An exposed β-strand poses a two-part chemical problem. Its backbone offers hydrogen bonds, but water already satisfies them, so a binder generally has to pair with the strand and also fit the side chains around it. The site here, on the gamma subunit of glutaconyl-CoA decarboxylase from Rikenellaceae, surrounds such a strand with a mix of aromatic, aliphatic and positively charged groups. Our binder is a nanobody of 114 residues. Every structure and every effect on binding described here is a computer prediction, not a measurement.

The target sequence: MSTKKEAAPELETLATKHGTYKTTLTAKYRNRTPWHAKDPRQVFSFIPGTITTVDVKPGDSVKEGDVLLTFKAMKMHNTYRSPIAGRVAKVHVTEGDVVPKGVLLLEFE

The starting nanobody: QVQLVESGGGLVQAGGSLRLSCAASGSLESFELAGWYRQAPGKQRELVAAIISGVLYMYADSVKGRFTLSRDNAKNTVYLQMNSLKPEDTAVYYCNVIEGDSYWGQGTQVTVSS

The predicted pose of the binder on its target:
């Protein structure tokens, strides 16, 4: 029996905490939800964190689901995996980078 | 308007494995988030694992290396493979998706005996 309920507390808190620090400007930009109608050739950060590994480089070919990079945030182990099969065009981060939400991490050709 | 049907829970001895399934009525590719929470008696519900935008895979520290989250877009199903189960993993596990609103399954009991 699936019902409409309030969003999960931890993930709502995570998203809200990182978004609400932007106050009214953040609310003003909600129409720019990045994952709806977004170009899958661009991978943006969804939460802030510190890059732990970068597992691809420009010129690499990857399949959907391949690991692109890992990062550390909020006592969670986090991995970005490729949403598409494609060739990596650019990587905009390196190990150790502290990255806020909404930053372009990687592009495919 | 998203309906979730969970399955795969049960009783298992410590060290054992279970695979939870969550079949969704909507397209998994359109979900902002799909994942699993758990709640033990007398405790708050806690995040176990989630996929955000089909790209970001997140695991609680307590389950990393033992639990694997995956999805099958053709079947609109999210899976949680739970290996090396411990009594501490005993809880009701809830599937959760976000597509504008947040939707929850009914919960499936996982009991790990020592």
């Amino acid at each position: 029996m699936s019902t409409k309920k309030e969003a999960a507390p931890e993930l709502e808190t995570l998203a809200t905490k990182h978004g609400t620090y932007k106050t009214t400007l953040t609310a003003k930009y909600r129409n720019r939800t990045p994952w709806h109608a977004k170009d899958p050739r661009q991978v943006f950060s969804f939460i802030p964190g510190t890059i732990t590994t970068v597992d691809v480089k420009p010129g690499d070919s990857v399949k959907e689901g391949d690991v692109l990079l890992t990062f550390k945030a909020m006592k969670m182990h986090n991995t970005y995996r490729s949403p598409i099969a494609g060739r990596v065009a650019k990587v905009h981060v390196t190990e150790g980078d502290v990255v806020p939400k909404g930053v372009l991490l990687l592009e495919f050709e | 308007q998203v309906q979730l049907v969970e399955s795969g829970g049960g009783l298992v001895q410590a060290g054992g494995s279970l695979r939870l399934s969550c079949a969704a009525s909507g397209s998994l590719e359109s979900f902002e988030l799909a994942g699993w929470y758990r709640q033990a008696p007398g405790k708050q519900r806690e995040l176990v694992a989630a996929i955000i935008s089909g790209v970001l895979y997140m695991y609680a520290d307590s389950v990393k290396g033992r639990f694997t989250l995956s999805r099958d877009n053709a079947k609109n199903t999210v899976y949680l493979q739970m290996n090396s189960l411990k009594p501490e993993d005993t809880a009701v596990y809830y599937c959760n998706v976000i597509e504008g609103d947040s939707y929850w399954g009914q919960g499936t009991q996982v009991t790990v005996s020592s």

Residues are numbered sequentially along each chain, without an antibody numbering scheme. In the starting model, the binder's CDR2 runs alongside the target strand, with its Val55, Tyr57 and Tyr59 making backbone hydrogen bonds to the target's Arg81, Thr79 and His77. Each mutant is built on the best design so far, which we'll call the reference, and compared with it.

The first mutant combines A34E in CDR1 with S53G and V55I in CDR2. The binder's Ala34 has no steady contact, Ser53 rests against target Phe46, and Val55 sits among target Phe46, Tyr80 and Pro83. If tested, this mutant should come out ahead of the starting design.

Ile55 keeps the same partners and backbone bond, Gly53 only brushes target Trp35 and Phe46, and Glu34 finds no lasting partner. Isoleucine's extra carbon may fill the hydrophobic patch better, though the three changes can't be separated. All are carried forward as the new reference.

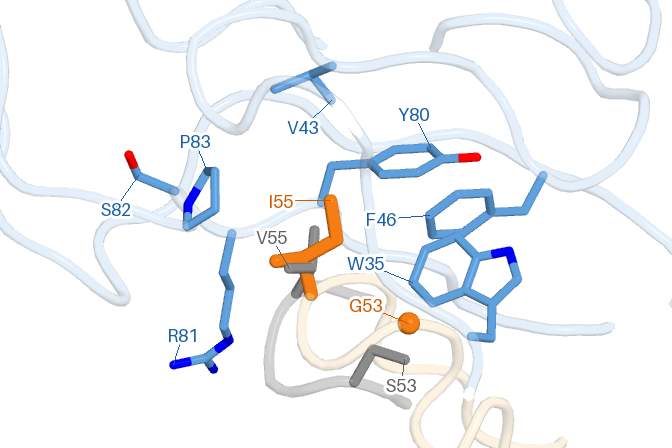
V55I and S53G near target Trp35, Phe46, Tyr80 and Pro83, with old side chains in gray, new ones in orange and target residues in blue. The close-ups each come from a single predicted structure, whose polar contacts are dashed; only those that persist from model to model count as bonds in the text.

Next come Y57E and, in CDR3, D101R. Besides bonding to the backbone of target Thr79, the binder's Tyr57 lies against target Arg81, while Asp101 grazes target Thr23 and Arg30. The predicted verdict is an equivalent binder, so the reference stays.

Glu57 keeps both contacts and adds a salt bridge to target Arg81. However, the pose shifts, Arg101 has no steady contact, and the binder's Glu32 comes away from target Trp35. Gains and losses may cancel, or the salt bridge may be worth little in water.

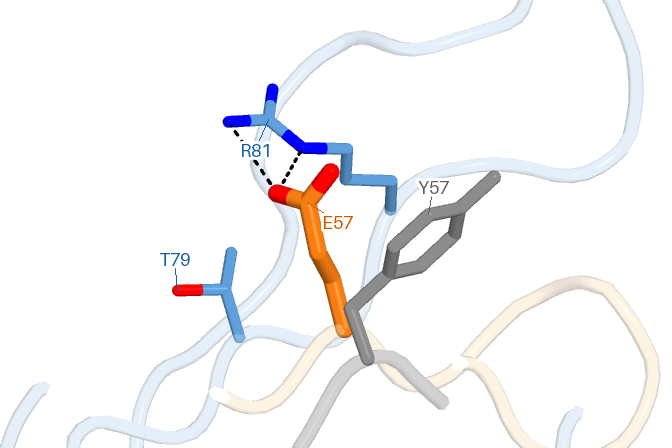
Y57E beside target Thr79 and Arg81.

L56M and Y57L alter two neighbours in CDR2. The binder's Leu56 nestles among target Phe46, Ile47, Phe71 and Tyr80, and Tyr57 meets target Thr79 and Arg81. Against the reference, this pair likely loses on binding by a wide margin.

Both new residues keep their predecessors' partners, so the local contacts don't explain the drop. Elsewhere, binder Glu32 loses target Trp35 and binder Met58 loses target Ile47. Perhaps a flexible methionine at 56 seats the loop less well than leucine does.

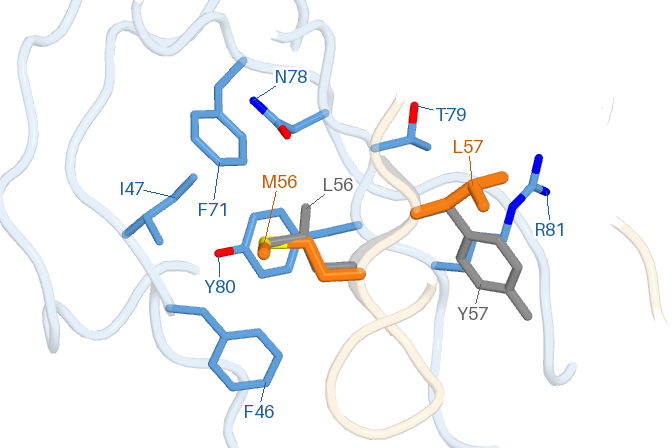
L56M and Y57L with target Phe46, Ile47, Phe71, Tyr80 and Arg81.

Another mutant pairs Y57F with I98L. The first change removes the hydroxyl from the ring lying on target Arg81, and the second reshapes a CDR3 residue that just reaches target Ala15. Were the binder to take on both, the expected result would be essentially no change in binding, and neither is kept.

Phe57 preserves the backbone bond and the contact with target Arg81, which suggests that the hydroxyl is dispensable. Leu98 settles against target Glu12 and Ala15 without an evident payoff.

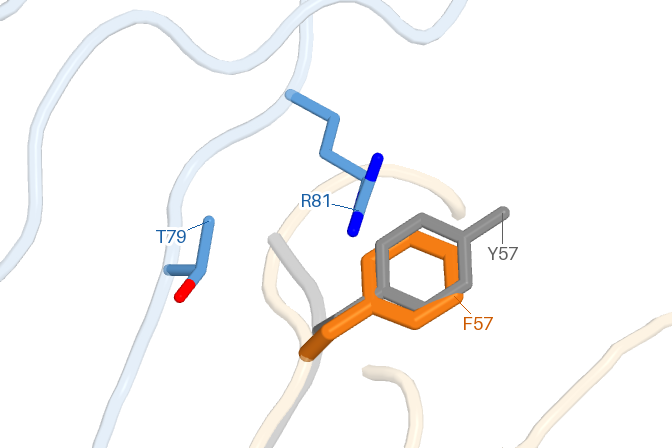
Y57F next to target Thr79 and Arg81.

A50Y and I55D both fall in CDR2. The binder's Ala50 lightly touches Leu11 on a target helix, while Ile55 covers target Phe46, Tyr80 and Pro83. The computed call is binding greatly weakened relative to the reference.

The mutant can't be placed reliably on the target, so there are no new contacts to read. Aspartate would bring a charge into a largely nonpolar patch, and tyrosine may be too big for alanine's space. Either could be responsible.

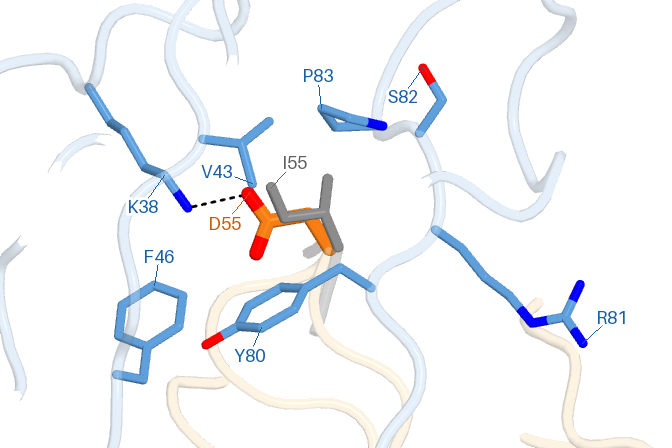
I55D among target Phe46, Tyr80, Arg81 and Pro83.

Y57G strips away the side chain that meets target Arg81, and its companion G100A adds a methyl group where CDR3 skims target Lys22. This mutant's predicted grip on the target is far looser than before.

Gly57 still bonds to the backbone of target Thr79, but the contact with target Arg81 is gone and the binder shifts. Ala100 makes no steady contact. Glycine is a poor strand former, so added flexibility may compound the lost packing, although G100A could contribute too.

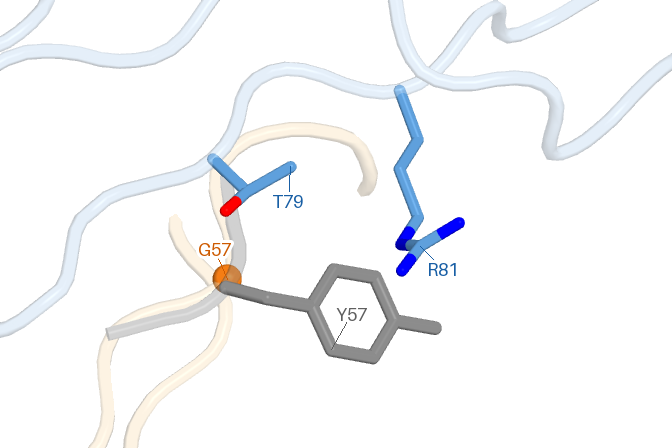
Y57G alongside target Thr79 and Arg81.

S30V, M58L and S102D put one change in each CDR. The binder's Ser30 brushes target Trp35 and His36, Met58 lies across target Ile47, Met76 and Asn78, and Ser102 has no steady partner in the reference. If tested, this combination should finish far behind the reference.

No dependable model of the complex emerges. Met58 is the most engaged of the three, so one plausible reading is that branched leucine can't follow the path of a slender methionine.

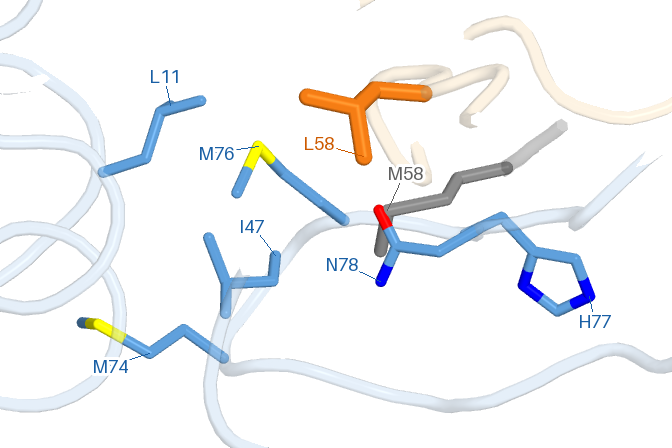
M58L with target Ile47, Met76 and Asn78.

I55S and L56V shrink two adjacent binder side chains that together cover target Phe46, Ile47, Phe71, Tyr80 and Pro83. The computed verdict is a severely impaired binder.

Its position on the target is left uncertain. Serine is small and polar and valine is a carbon shorter than leucine, so the pair probably gives up much of the hydrophobic surface that CDR2 buries.

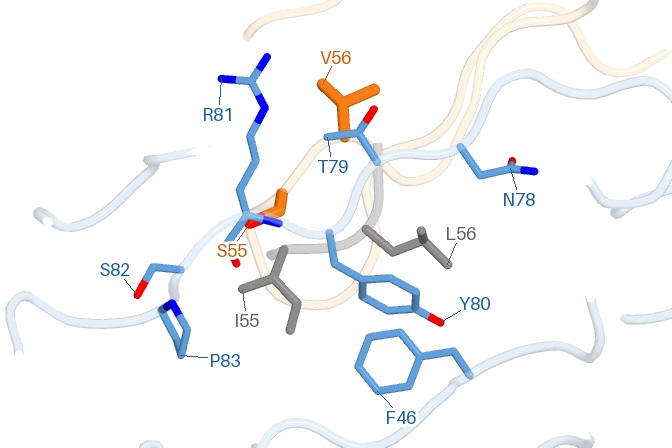
I55S and L56V, laid onto the earlier design's pose, near target Phe46, Tyr80 and Pro83.

Now consider G53T, L56R and Y57F. The binder's Gly53 sits at the edge of target Trp35 and Phe46, Leu56 occupies the target's aromatic cluster, and Tyr57 leans on target Arg81. Against the reference, this trio is predicted to lose heavily on binding.

There is no trustworthy pose to inspect. Y57F has already appeared in a mutant that tied, which points toward the other two changes. Arginine's charge would be costly to bury at 56, and threonine may restrict a backbone shape that glycine allows.

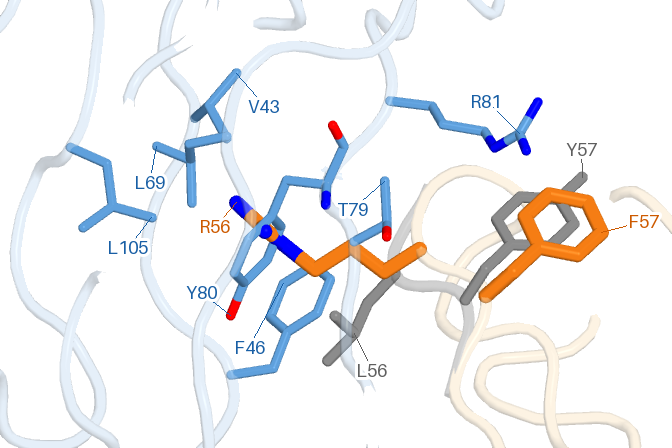
L56R and Y57F, laid onto the earlier design's pose, with target Phe46, Thr79, Tyr80 and Arg81.

L33Q, L56I and D101S arrive together. In CDR1, Leu33 contacts target Leu11. The binder's Leu56 meets target Phe46, Ile47, Phe71 and Tyr80, and Asp101 is in glancing contact with target Thr23 and Arg30. Were the binder to adopt these changes, the predicted result would be a large loss of binding.

The modelling doesn't settle on a bound arrangement. Isoleucine matches leucine in size but branches closer to the backbone, so shape may matter at 56. A polar glutamine against target Leu11 is another possible cause.

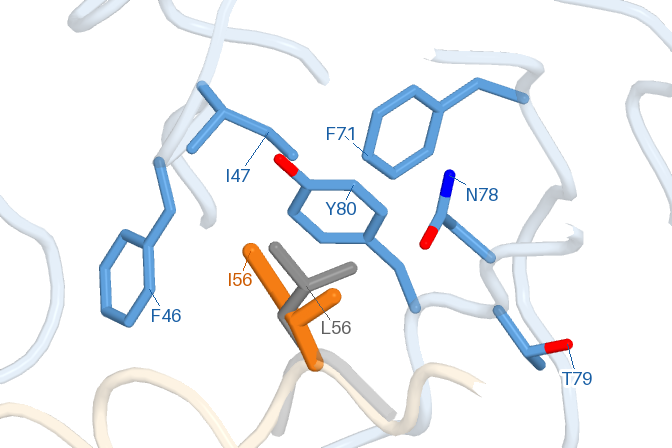
L56I among target Phe46, Ile47, Phe71 and Tyr80.

The next mutant joins L56V to G100D and D101L. The binder's Leu56 is in close contact with the target's aromatic cluster, whereas Gly100 and Asp101 only skim target Lys22, Thr23 and Arg30. Binding is computed to be much weaker than for the reference.

Again no reliable complex appears. Both mutants containing L56V fare badly with different companions, which strengthens the suspicion that valine is too short here.

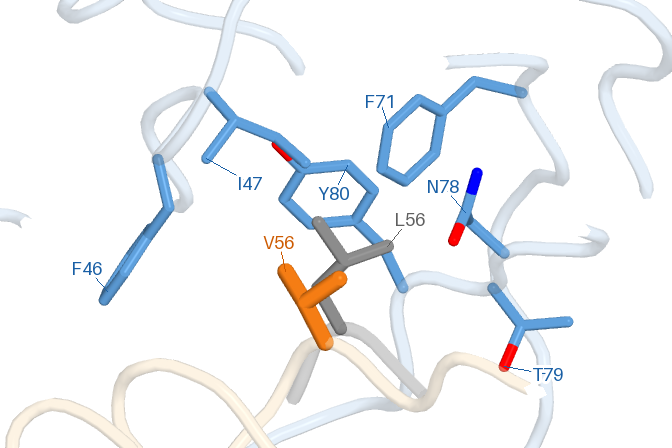
L56V facing target Phe46, Ile47, Phe71 and Tyr80.

L56W and Y57L put a larger side chain where the binder meets target Phe46, Phe71 and Tyr80, and a smaller one where it meets target Arg81. The modelled grip is much looser than the reference's.

The new contacts can't be assigned with confidence. An indole ring might seem a natural partner for aromatic residues, but it may simply not fit. Y57L also appears in an earlier large loss, so it can't be cleared.

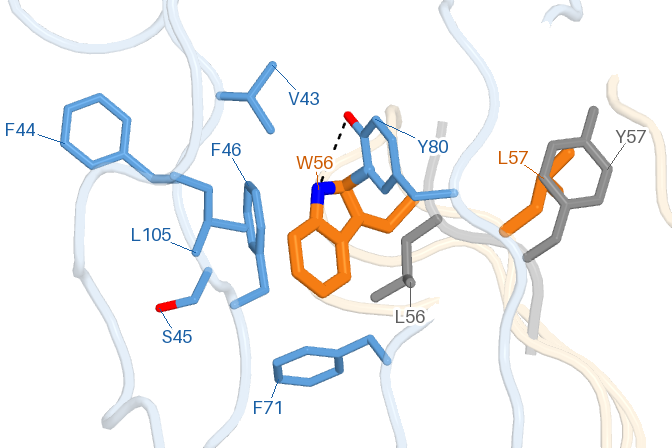
L56W and Y57L near target Val43, Phe46, Phe71 and Tyr80.

E32I, S102W and Y103E lie outside CDR2. In CDR1, Glu32 forms a salt bridge with target Lys22 and rests on target Trp35, while CDR3's Ser102 and Tyr103 have no steady contacts. If tested, this mutant should come out behind the reference.

The binder moves, with Ile32 now meeting target Leu25 and Tyr29, and Trp102 meeting target Ala7 and Lys22. Glu103 has no lasting partner, and the binder's framework Leu47 loses target Leu11. The new packing apparently fails to repay what is given up.

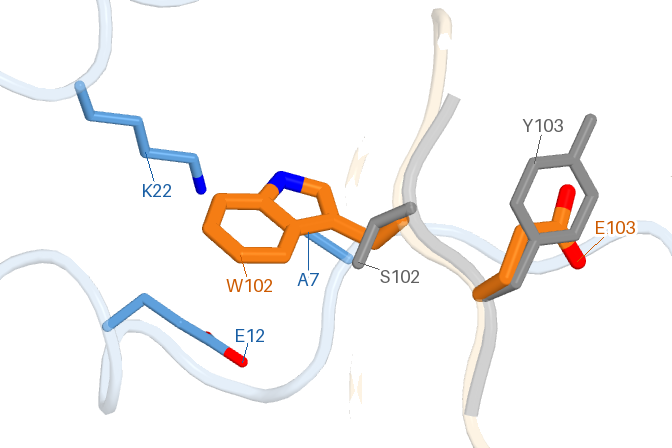
S102W and Y103E near target Ala7, Glu12 and Lys22, with the old binder laid onto the new pose.

E32W is tried with I52V. The binder's Glu32 engages target Lys22 and Trp35, as we've just seen, and Ile52 in CDR2 touches target Phe46. The predicted verdict is an improved binder.

Trp32 lies against both target Trp35 and Phe46, and Val52 keeps its contact with the latter. The pose shifts, the salt bridge to target Lys22 goes, and binder Met58 loses target Ile47. A broad ring spanning two aromatic loop residues plausibly outweighs those losses, though the smaller valine may help as well. Both changes enter the reference.

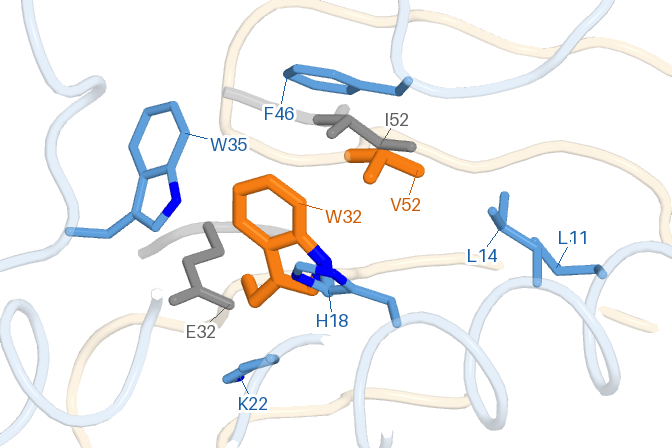
E32W and I52V with target Lys22, Trp35 and Phe46.

On that background come L33W, M58N and Y59L. The binder's Leu33 now only grazes target Leu11, Met58 contacts target Met76 and Asn78, and Tyr59 pairs with the backbone of target His77. Against the new reference, this set is expected to lose badly on binding.

The prediction offers no firm placement. Asparagine is shorter and more polar than methionine and may cover target Met76 poorly, but added bulk at binder position 33 or the missing ring at 59 could also matter.

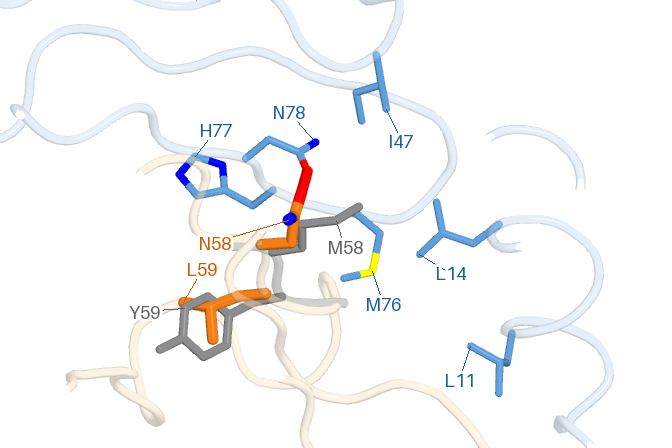
M58N and Y59L beside target Met76, His77 and Asn78.

V52G and L56Y redistribute bulk within CDR2. The binder's Val52 touches target Phe46, and Leu56 sits against target Phe46, Phe71 and Tyr80. Were the binder to take on both, the expected result would be a steep loss of binding.

No convincing bound structure is found. Glycine would remove a side chain from target Phe46, while tyrosine may overfill the space that leucine occupies.

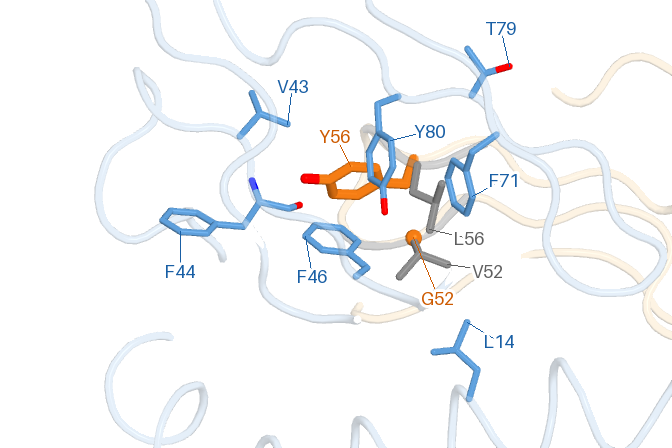
L56Y and V52G, laid onto the earlier design's pose, near target Phe46, Phe71 and Tyr80.

The best design overall therefore carries E32W, A34E, I52V, S53G and V55I. It is predicted to bind far better than the starting nanobody, although confidence in its modelled interface is only moderate.

The final sequence: QVQLVESGGGLVQAGGSLRLSCAASGSLESFWLEGWYRQAPGKQRELVAAIVGGILYMYADSVKGRFTLSRDNAKNTVYLQMNSLKPEDTAVYYCNVIEGDSYWGQGTQVTVSS

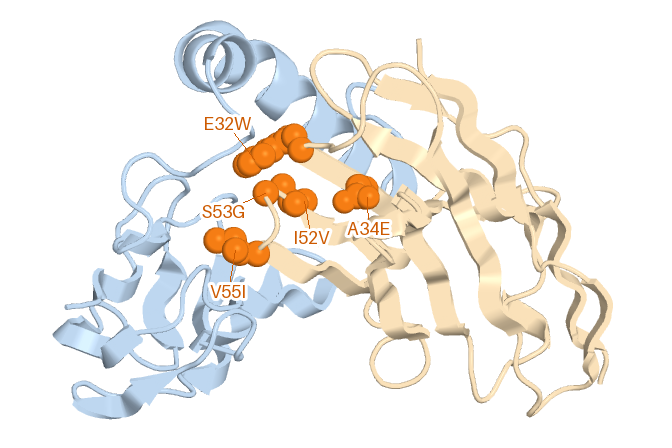
The whole final complex, with the target in pale blue, the binder in pale orange and the side chains that differ from the start as orange spheres.

So what does this target want? The predictions favor a CDR2 that pairs with its strand, using the backbone of binder positions 55, 57 and 59 to meet target Arg81, Thr79 and His77. The framework extends that contact in the final model, where binder Asp61 forms a salt bridge with target Lys72 and hydrogen bonds with target Lys75 and His77, and binder Leu47 rests on target Leu11 and Met76.

They also favor closely fitted hydrophobic side chains around target Phe46. On the binder, that means tryptophan at 32 to reach target Trp35 as well, valine at 52, isoleucine at 55 and leucine at 56, with methionine at 58 covering target Met76. Binder position 57 is more accommodating, since tyrosine, phenylalanine and glutamate all lie along target Arg81 in designs of similar predicted binding.

The predictions argue against small polar or charged residues at binder position 55, glycine at 52 or 57, and replacing Met58. Above all, they argue against disturbing the binder's Leu56, as every mutant that does so fares far worse, whether the replacement is smaller, larger, charged or merely differently shaped. Because each change comes with others, these preferences are inferences, and they are firmest where the same pattern recurs across several mutants.